Side-chain swaps in a nanobody against a Brassicaceae C2 domain-containing protein

An arginine stands out from the strands of this site, with an aspartate nearby and a surface of hydrophobic side chains and exposed backbone alongside. The target is a C2 domain-containing protein from Brassicaceae, and the binder is a 117-residue nanobody, numbered sequentially rather than by an antibody scheme. All structures and binding outcomes here are computed, not measured.

Target sequence: MTKSLEIHITSAEGLKVNKKLIKQNTFAVVKIGEKSLPSNLNLSGGENSNPTWNYKTETEIDILLQFIFIEVFYRTGSGRDKKIGEAKIPTNDFMGRYSPQGHLNILSYRLRDEYGDKCGIVNVSIMVKPNSSEYGDCSSEVRTESLPCIDGYGGRIVTGVPVWCVMRQQS

Starting nanobody: QVQLVESGGGLVQPGGSLRLSCAASRSLSSLYQVGWYRQAPGKERESVASHVSSSNTSYADSVKGRFTISRDNAKNTVYLQMNSLKPEDTAVYYCTTYDSPDSGTSWGQGTQVTVSS

The two are predicted to dock like this:
């Protein structure tokens, strides 16, 4: 049994290899079971900017999967891809009893290198997409009968709104 | 491994346009990153454009607004439209695709672009 995820890999911070910051020619790979979903390269290059991808993807996840991973790489001048580190993400952080469908989970995870040492942070947002019945209700945010996509103001954080589906704004 | 073959390079005057093509030996309909790199004489190889099937696209600052990467999954081909070409765009251009962490990035043999009057 699967559920649909919307995954946004926004940016990373403090990416280090051998104590040196890596800011350009980076990309992230989302690993979900046997799937590997690479982002585009970060090619914007201010010395003061963290790598930013704003990578968006939709994919299915087995409801029994306990972890997903985000691996971060850089590409050398010789053209080789080198892994900086990875983040291990418990699926309960975005898919479980306390994270309902349609809730946008804004999360940050520690990246660790092959030795287990801290090598940065990756910033993400993850949502289990509502089933078709809940999606059918997202156009009804102004209807008096209800807003089943919205369980109340204090229980959800909404940071993005699809152009074809408008949810009630929370702040 | 994916095999990549570039074409469409050549000699062009400054201000001109070229469209590079890259034929892939396997389907590009999956979630692979594709890209274009270039290497000018005496310089390191640099990324020019990067594109994924979910419509995420990046360009180097030196080409932004002039170059456009695209793909045609039906023809299994990646394109680089290069407009307003400058002498500093002279380089060998390589097509790339990222397959997986285990397979890494595949590269074509390159196509020469020369911008000269």
């Amino acid at each position: 049994m699967t559920k649909s995820l919307e995954i946004h890999i926004t940016s990373a911070e403090g990416l280090k290899v051998n104590k040196k910051l890596i800011k350009q020619n980076t990309f992230a790979v989302v690993k979900i079971g046997e799937k590997s979903l690479p982002s585009n390269l970060n090619l914007s290059g201010g010395e003061n900017s963290n790598p930013t991808w704003n990578y968006k993807t939709e994919t299915e996840i087995d409801i029994l999967l306990q972890f997903i991973f985000i691996e971060v790489f850089y590409r050398t001048g010789s053209g080789r891809d080198k892994k900086i580190g990875e983040a291990k993400i418990p699926t309960n952080d975005f898919m479980g009893r306390y994270s309902p469908q349609g809730h946008l989970n804004i999360l940050s995870y520690r990246l660790r290198d092959e030795y287990g040492d801290k090598c940065g942070i990756v910033n993400v947002s993850i949502m289990v997409k509502p089933n078709s019945s809940e999606y059918g209700d997202c156009s009804s945010e102004v209807r008096t009968e209800s807003l089943p996509c919205i369980d109340g103001y204090g229980g959800r954080i909404v940071t993005g709104v699809p152009v074809w589906c408008v949810m009630r704004q929370q702040s | 491994q994916v095999q990549l073959v570039e074409s469409g390079g050549g000699l062009v005057q400054p201000g001109g346009s070229l469209r590079l093509s890259c034929a892939a030996s396997r389907s590009l309909s999956s979630l692979y990153q594709v890209g274009w790199y270039r290497q000018a004489p005496g310089k390191e190889r640099e990324s020019v454009a990067s594109h994924v099937s979910s419509s995420n696209t990046s360009y180097a600052d030196s080409v932004k607004g002039r170059f456009t990467i695209s793909r045609d999954n039906a023809k299994n081909t990646v394109y680089l439209q290069m407009n307003s070409l400058k002498p500093e765009d002279t380089a060998v251009y390589y097509c790339t695709t990222y397959d997986s962490p285990d397979s890494g990035t595949s590269w074509g043999q390159g196509t020469q672009v020369t911008v000269s009057s």

In the starting model, the binder's Gln33, Tyr37 and Thr105 surround that arginine, target Arg75. CDR2 lies along target Ser39 to Leu43 and Asn54 to Lys56, while Tyr98 of CDR3 rests on target Phe27, Val29 and Pro38. Each mutant is compared with its parent, the best design up to that point.

The S100T mutant ranks about level with the parent for predicted binding. Neither serine nor threonine keeps a steady contact with the target from this CDR3 position, so the extra methyl group appears to matter little here. The parent is retained.

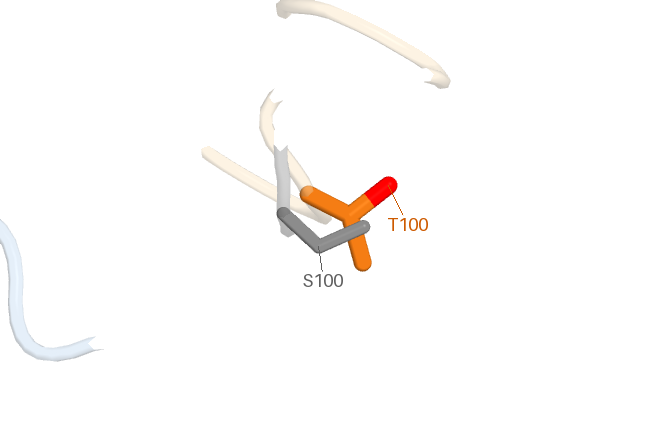
S100T, with the old side chain in gray and the new in orange; target residues, blue in close-ups, are too distant to be drawn. The close-ups each come from a single predicted structure, whose polar contacts are dashed; only those that persist from model to model count as bonds in the text.

The S55N swap is predicted to leave the binder less able to bind. This CDR2 residue has no lasting target contact as either serine or the larger asparagine, so the contacts do not explain the decline. Ser55 stays.

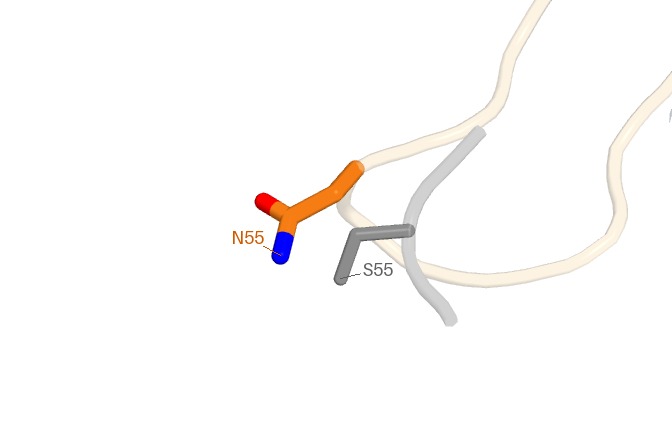
S55N, with no target residue near enough to be drawn.

With L31W, the modelled association improves. The CDR1 tryptophan lies against target Leu37, as the leucine did. Elsewhere, binder Tyr98 gains contact with target Asp81, while binder Asn56 loses its contact with target Asn40 and its hydrogen bond to the target Asn54 backbone. The benefit may therefore reflect a resettling of the interface more than the larger ring itself. This mutant becomes the parent.

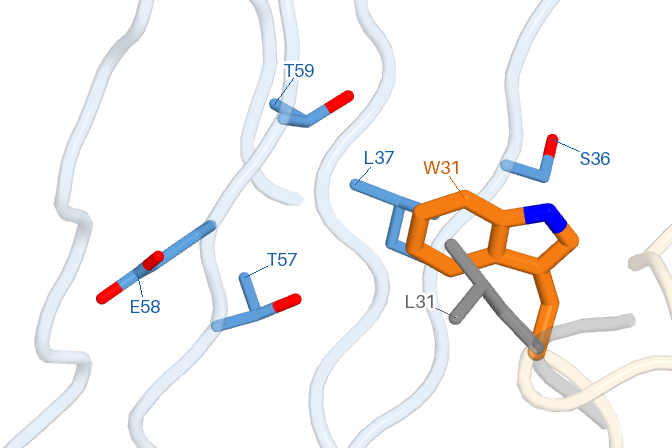
L31W beside target Ser36, Leu37 and Thr57 to Thr59.

The N56L mutant is predicted to associate far less readily than the parent. Asn56 of CDR2 rests on target Tyr55, and with leucine the complex cannot be modelled with confidence. Leucine is similar in size but lacks the amide, which suggests that polarity matters beside this stretch of target backbone. The swap is dropped.

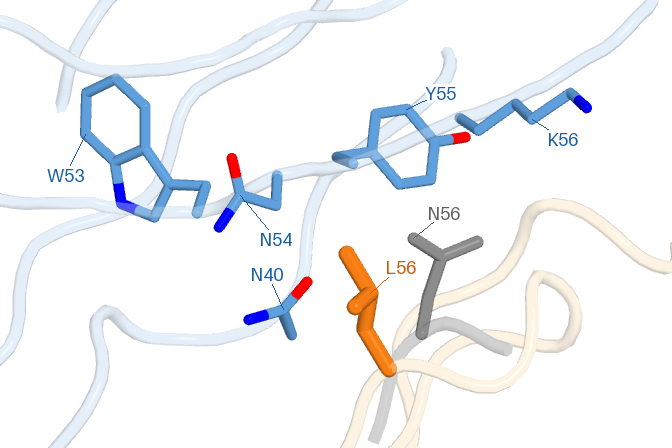
N56L with target Asn40 and Trp53 to Lys56.

The G104K mutant shows poorer predicted binding. Gly104 of CDR3 only grazes target Asp81, and lysine, despite its complementary charge, finds no steady partner. The loop may need the flexibility or small size of glycine, which is kept.

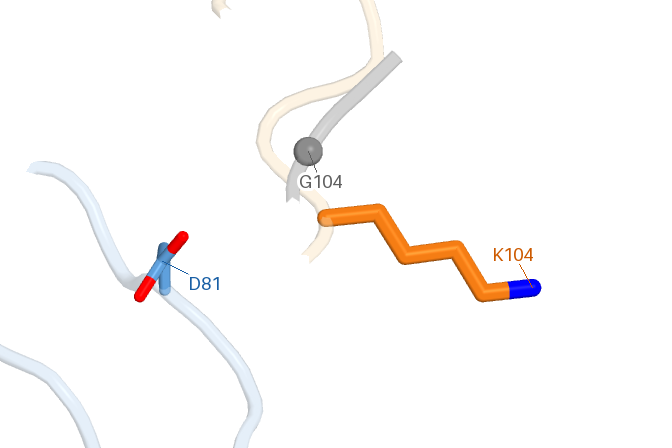
G104K near target Asp81.

Should the binder carry N56Q, its affinity is expected to fall sharply. Glutamine keeps the contact with target Tyr55 and adds a hydrogen bond to the target Asn54 backbone, and binder Val52 also gains contact with Tyr55. These gains do not account for the result, although the longer side chain may be harder to seat. Asn56 is retained.

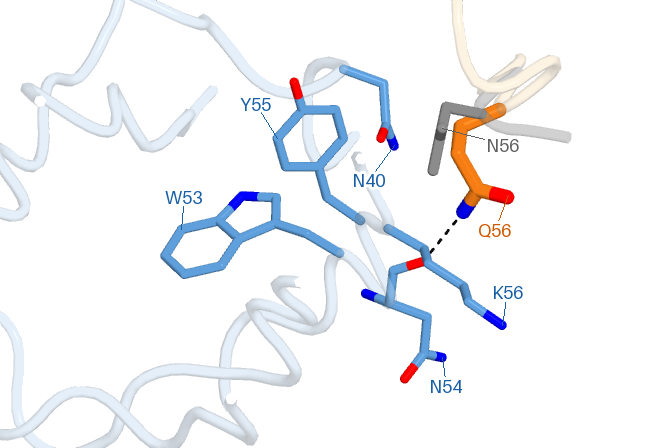
N56Q with target Asn40 and Trp53 to Lys56.

Benchmarked against the parent, T105W ranks far lower for predicted binding. Thr105 of CDR3 lies against target Arg75 and hydrogen-bonds to both it and target Asp81, whereas the mutant yields no reliable placement on the target. Tryptophan removes the hydroxyl and probably crowds this polar spot. The parent stands.

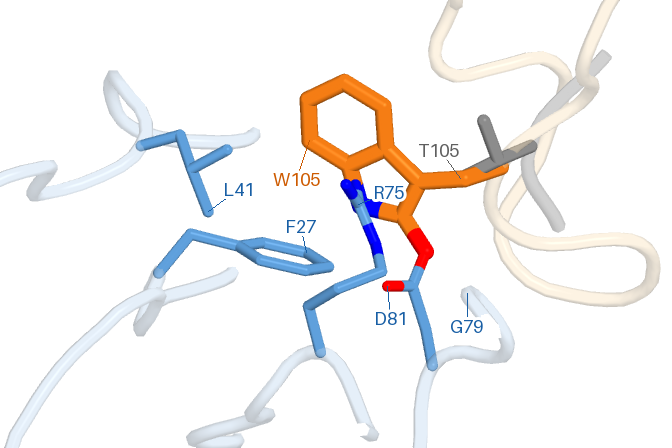
T105W among target Phe27, Leu41, Arg75, Gly79 and Asp81.

The W31I swap is expected to leave the binder less able to bind. Isoleucine gives up the contact that tryptophan makes with target Leu37, and the neighbouring binder Tyr32 settles onto target Leu37 and Pro38. Branching close to the backbone may shift how CDR1 sits. The swap is not kept.

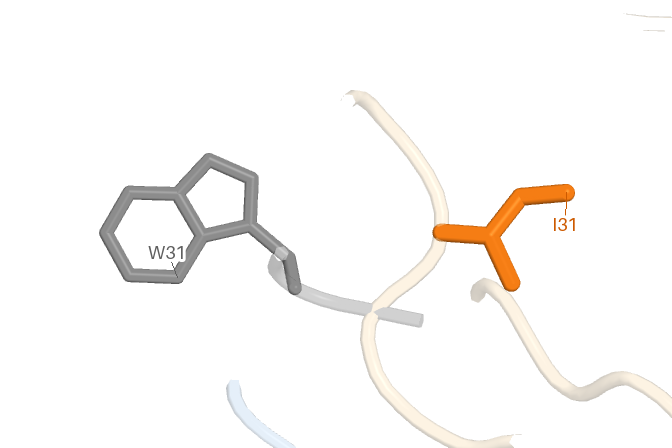
W31I, with the old binder laid onto the new pose and no target residue near enough to be drawn.

With W31N, the modelled association improves. Asparagine touches target Leu37 as tryptophan did, so neither bulk nor hydrophobicity seems necessary for that contact. A small polar group might be more comfortable if the position is partly exposed to water, but the contacts alone do not explain the gain. This mutant becomes the parent.

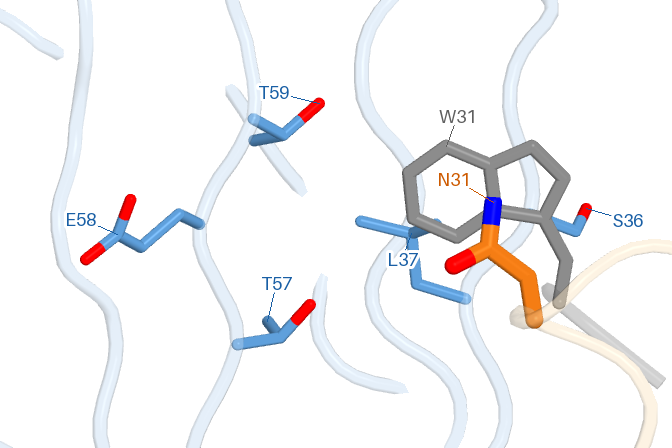
W31N beside target Ser36, Leu37 and Thr57 to Thr59.

Made in the Asn31 parent, the S55N mutant is predicted to associate less readily. The residue again has no steady target contact, but others shift. Binder Asn56 gains contact with target Asn40 and moves its hydrogen bond from the backbone of target Lys56 to that of Asn54. Binder Pro101 exchanges target Phe73 for target Lys31, and binder Tyr98 loses target Asp81. The cost is presumably indirect, perhaps through the shape of CDR2, and Ser55 stays.

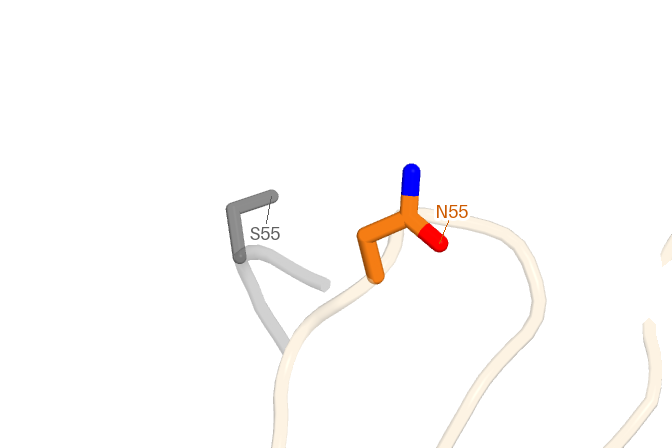
S55N, with the old binder laid onto the new pose and no target residue near enough to be drawn.

In the same parent, S100T shows much poorer predicted binding. Serine only brushes target Ser36, whereas threonine hydrogen-bonds to its backbone, but binder Pro101 loses target Val29 and Phe73. The new bond may come at the price of more useful hydrophobic packing. A swap that is neutral in one parent can thus be costly in another, and Ser100 is retained.

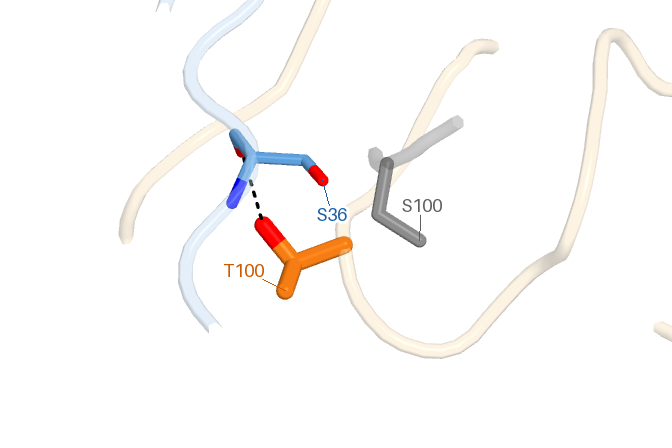
S100T near target Ser36, with the old binder laid onto the new pose.

Should the binder carry P101Y, its affinity is expected to fall. The CDR3 proline sits against target Val29 and Phe73, while tyrosine holds no steady contact. Proline's compact ring probably both fits this hydrophobic patch and constrains the loop. Pro101 stays.

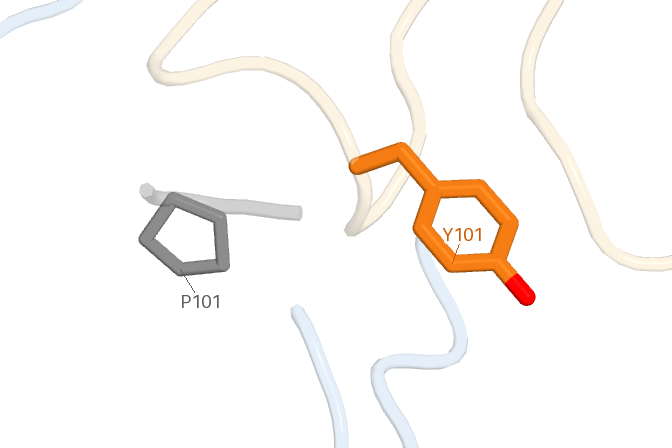
P101Y, with the old binder laid onto the new pose and no target residue near enough to be drawn.

Against the parent, T57D ranks far lower for predicted binding. Thr57 of CDR2 makes only glancing contact with target Asn40, and aspartate has no steady contact. Packing is also lost between binder Ser50 and target Leu41, binder Val52 and target Ser39, and binder Asn56 and target Tyr55. Threonine favors extended backbone more than aspartate does and may keep these neighbours aligned. The swap is dropped.

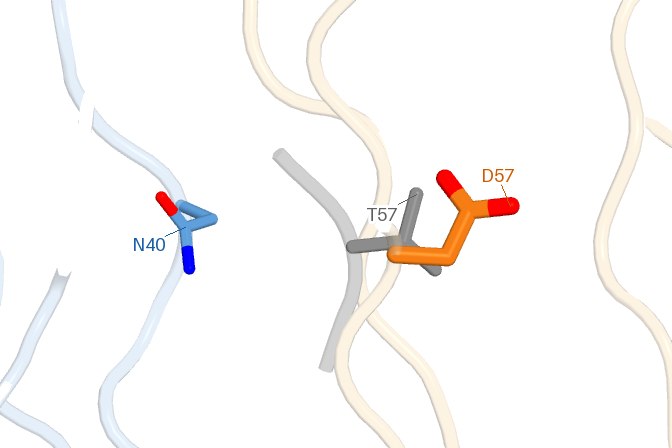
T57D near target Asn40.

The S58D swap is predicted to leave the binder much less able to bind. Ser58 of CDR2 hydrogen-bonds to target Asn40 and the Leu41 backbone while touching Leu43. Aspartate still touches target Leu43 but bonds instead to its backbone and to target Ser44, and binder Pro101 loses target Val29. The larger, charged group apparently cannot stand in for the hydroxyl against this loop. Ser58 is kept.

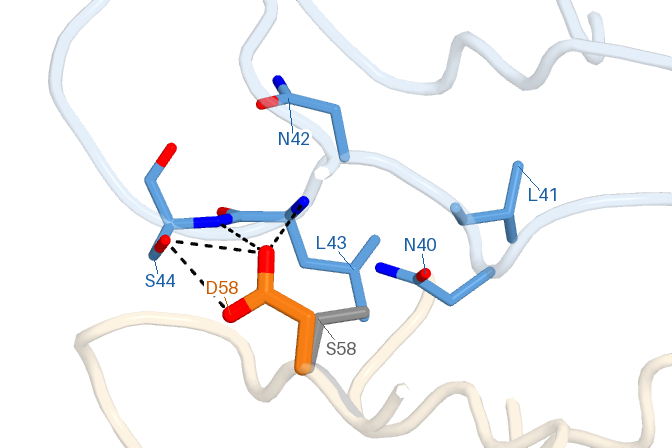
S58D along target Asn40 to Ser44.

With N56E, the modelled association deteriorates. In this parent, binder Asn56 rests on target Tyr55 and hydrogen-bonds to the target Lys56 backbone. Glutamate loses both, engaging target Asn54 and bonding through its own backbone to target Asn40, while binder Ser55 takes up contact with target Tyr55. The longer acidic side chain seems a poorer fit, and the parent stands.

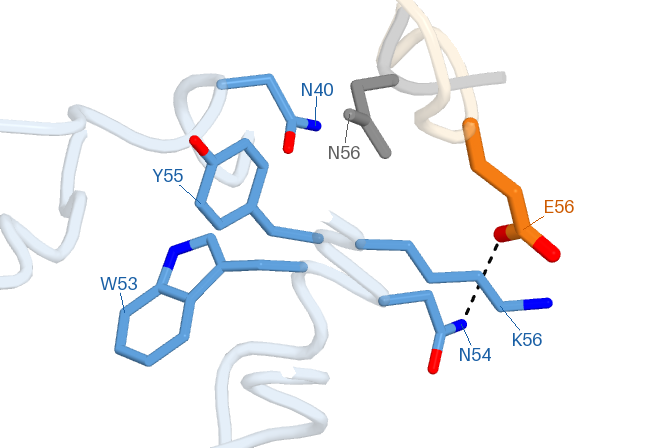
N56E with target Asn40 and Trp53 to Lys56.

The N56R mutant is predicted to associate less readily than the parent. Arginine leaves target Tyr55 and Lys56 to lie on target Asn54 and bond to the target Trp53 backbone. Since both charges, a longer amide and a hydrophobe all fare worse, the position appears to suit asparagine's combination of short reach and polarity. Asn56 stays.

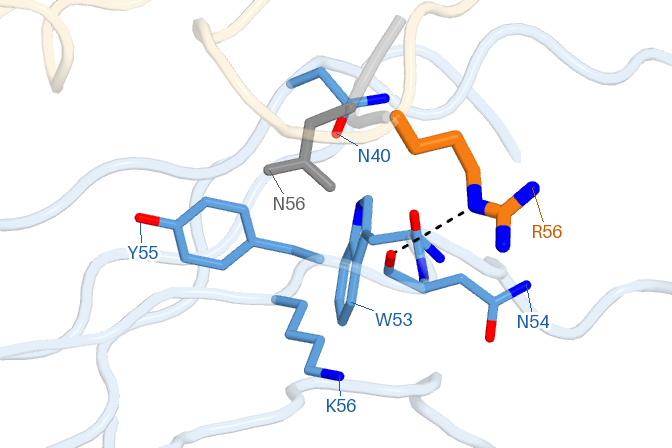
N56R with target Asn40 and Trp53 to Lys56.

The D99H mutant shows essentially unchanged predicted binding. Either CDR3 side chain merely skims target Ser36 and Pro38, suggesting that the negative charge is dispensable. Binder Tyr37 loses its hydrogen bond to target Arg75, and binder Asn56 switches from the backbone of target Lys56 to that of Asn54, with no evident net effect. The parent is retained.

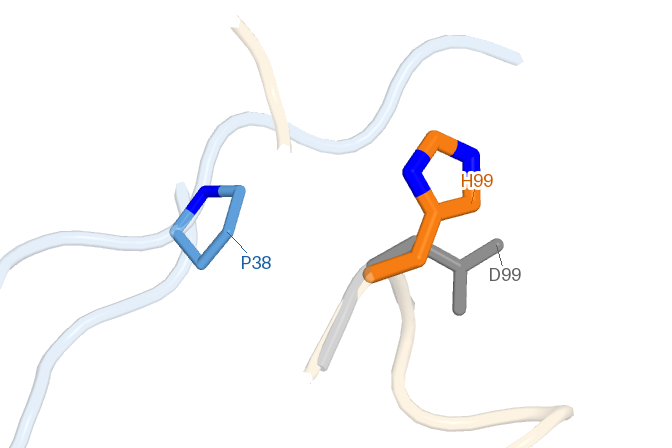
D99H near target Pro38.

Should the binder carry T105K, its affinity is expected to fall steeply. Lysine forms a salt bridge with target Asp81 and bonds to the target Gly79 backbone, but it replaces threonine's contacts with target Arg75 by a nearby positive charge. Binder Pro101 also loses target Val29. Repulsion and the lost threonine hydrogen bonds probably outweigh the salt bridge, and Thr105 is kept.

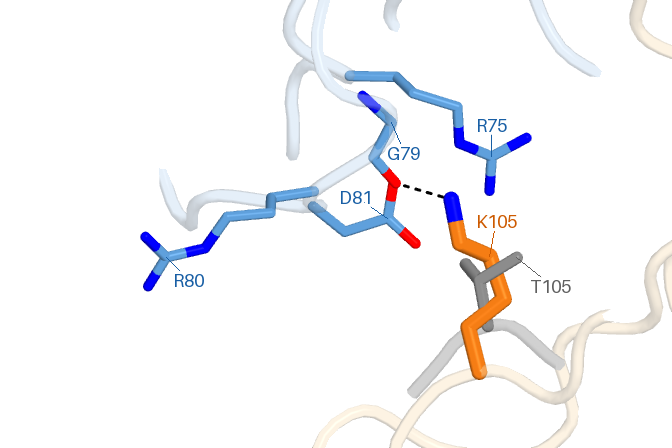
T105K among target Arg75, Gly79, Arg80 and Asp81.

The best design overall is the Asn31 mutant, reached by way of tryptophan and differing from the start only by L31N. It ranks far above the starting nanobody for predicted binding, and its interface is modelled with confidence.

Final nanobody: QVQLVESGGGLVQPGGSLRLSCAASRSLSSNYQVGWYRQAPGKERESVASHVSSSNTSYADSVKGRFTISRDNAKNTVYLQMNSLKPEDTAVYYCTTYDSPDSGTSWGQGTQVTVSS

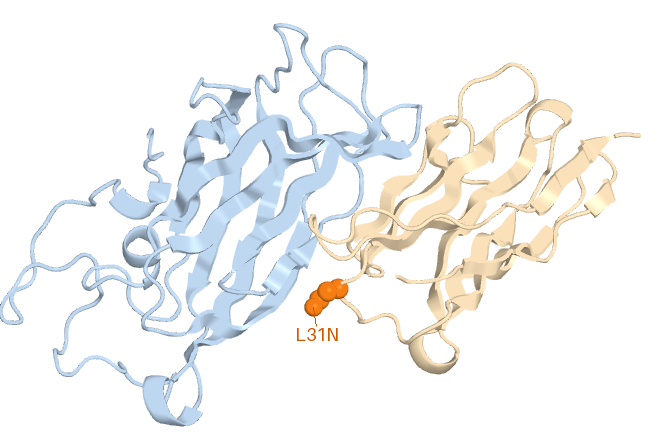
The whole final complex, with the target in pale blue, the binder in pale orange and the L31N side chain as orange spheres.

The predictions favor a binder that meets target Arg75 and Asp81 with a small, neutral hydrogen-bonding residue, Thr105, with binder Gln33 and Tyr37 also engaging the arginine. In CDR2 they favor short polar side chains: Ser58 against target Asn40 to Leu43, and Asn56 against target Tyr55 and Lys56. The hydrophobic patch of target Phe27, Val29 and Phe73 is covered by binder Tyr98 and a compact Pro101, although the roles of Gln33, Tyr37 and Tyr98 rest on modelled contacts alone. Beside target Leu37, binder position 31 does best with asparagine, and tryptophan is preferred to leucine or isoleucine.

The predictions disfavor bulk or positive charge at binder position 105, longer or hydrophobic replacements at 56, aspartate at 57 or 58, and tyrosine at 101. They also favor keeping binder Ser55, Thr57, Ser100 and Gly104, which touch the target little but may position the residues that do. Against this target, a new hydrogen bond or salt bridge is a poor guide to predicted affinity when it displaces existing contacts.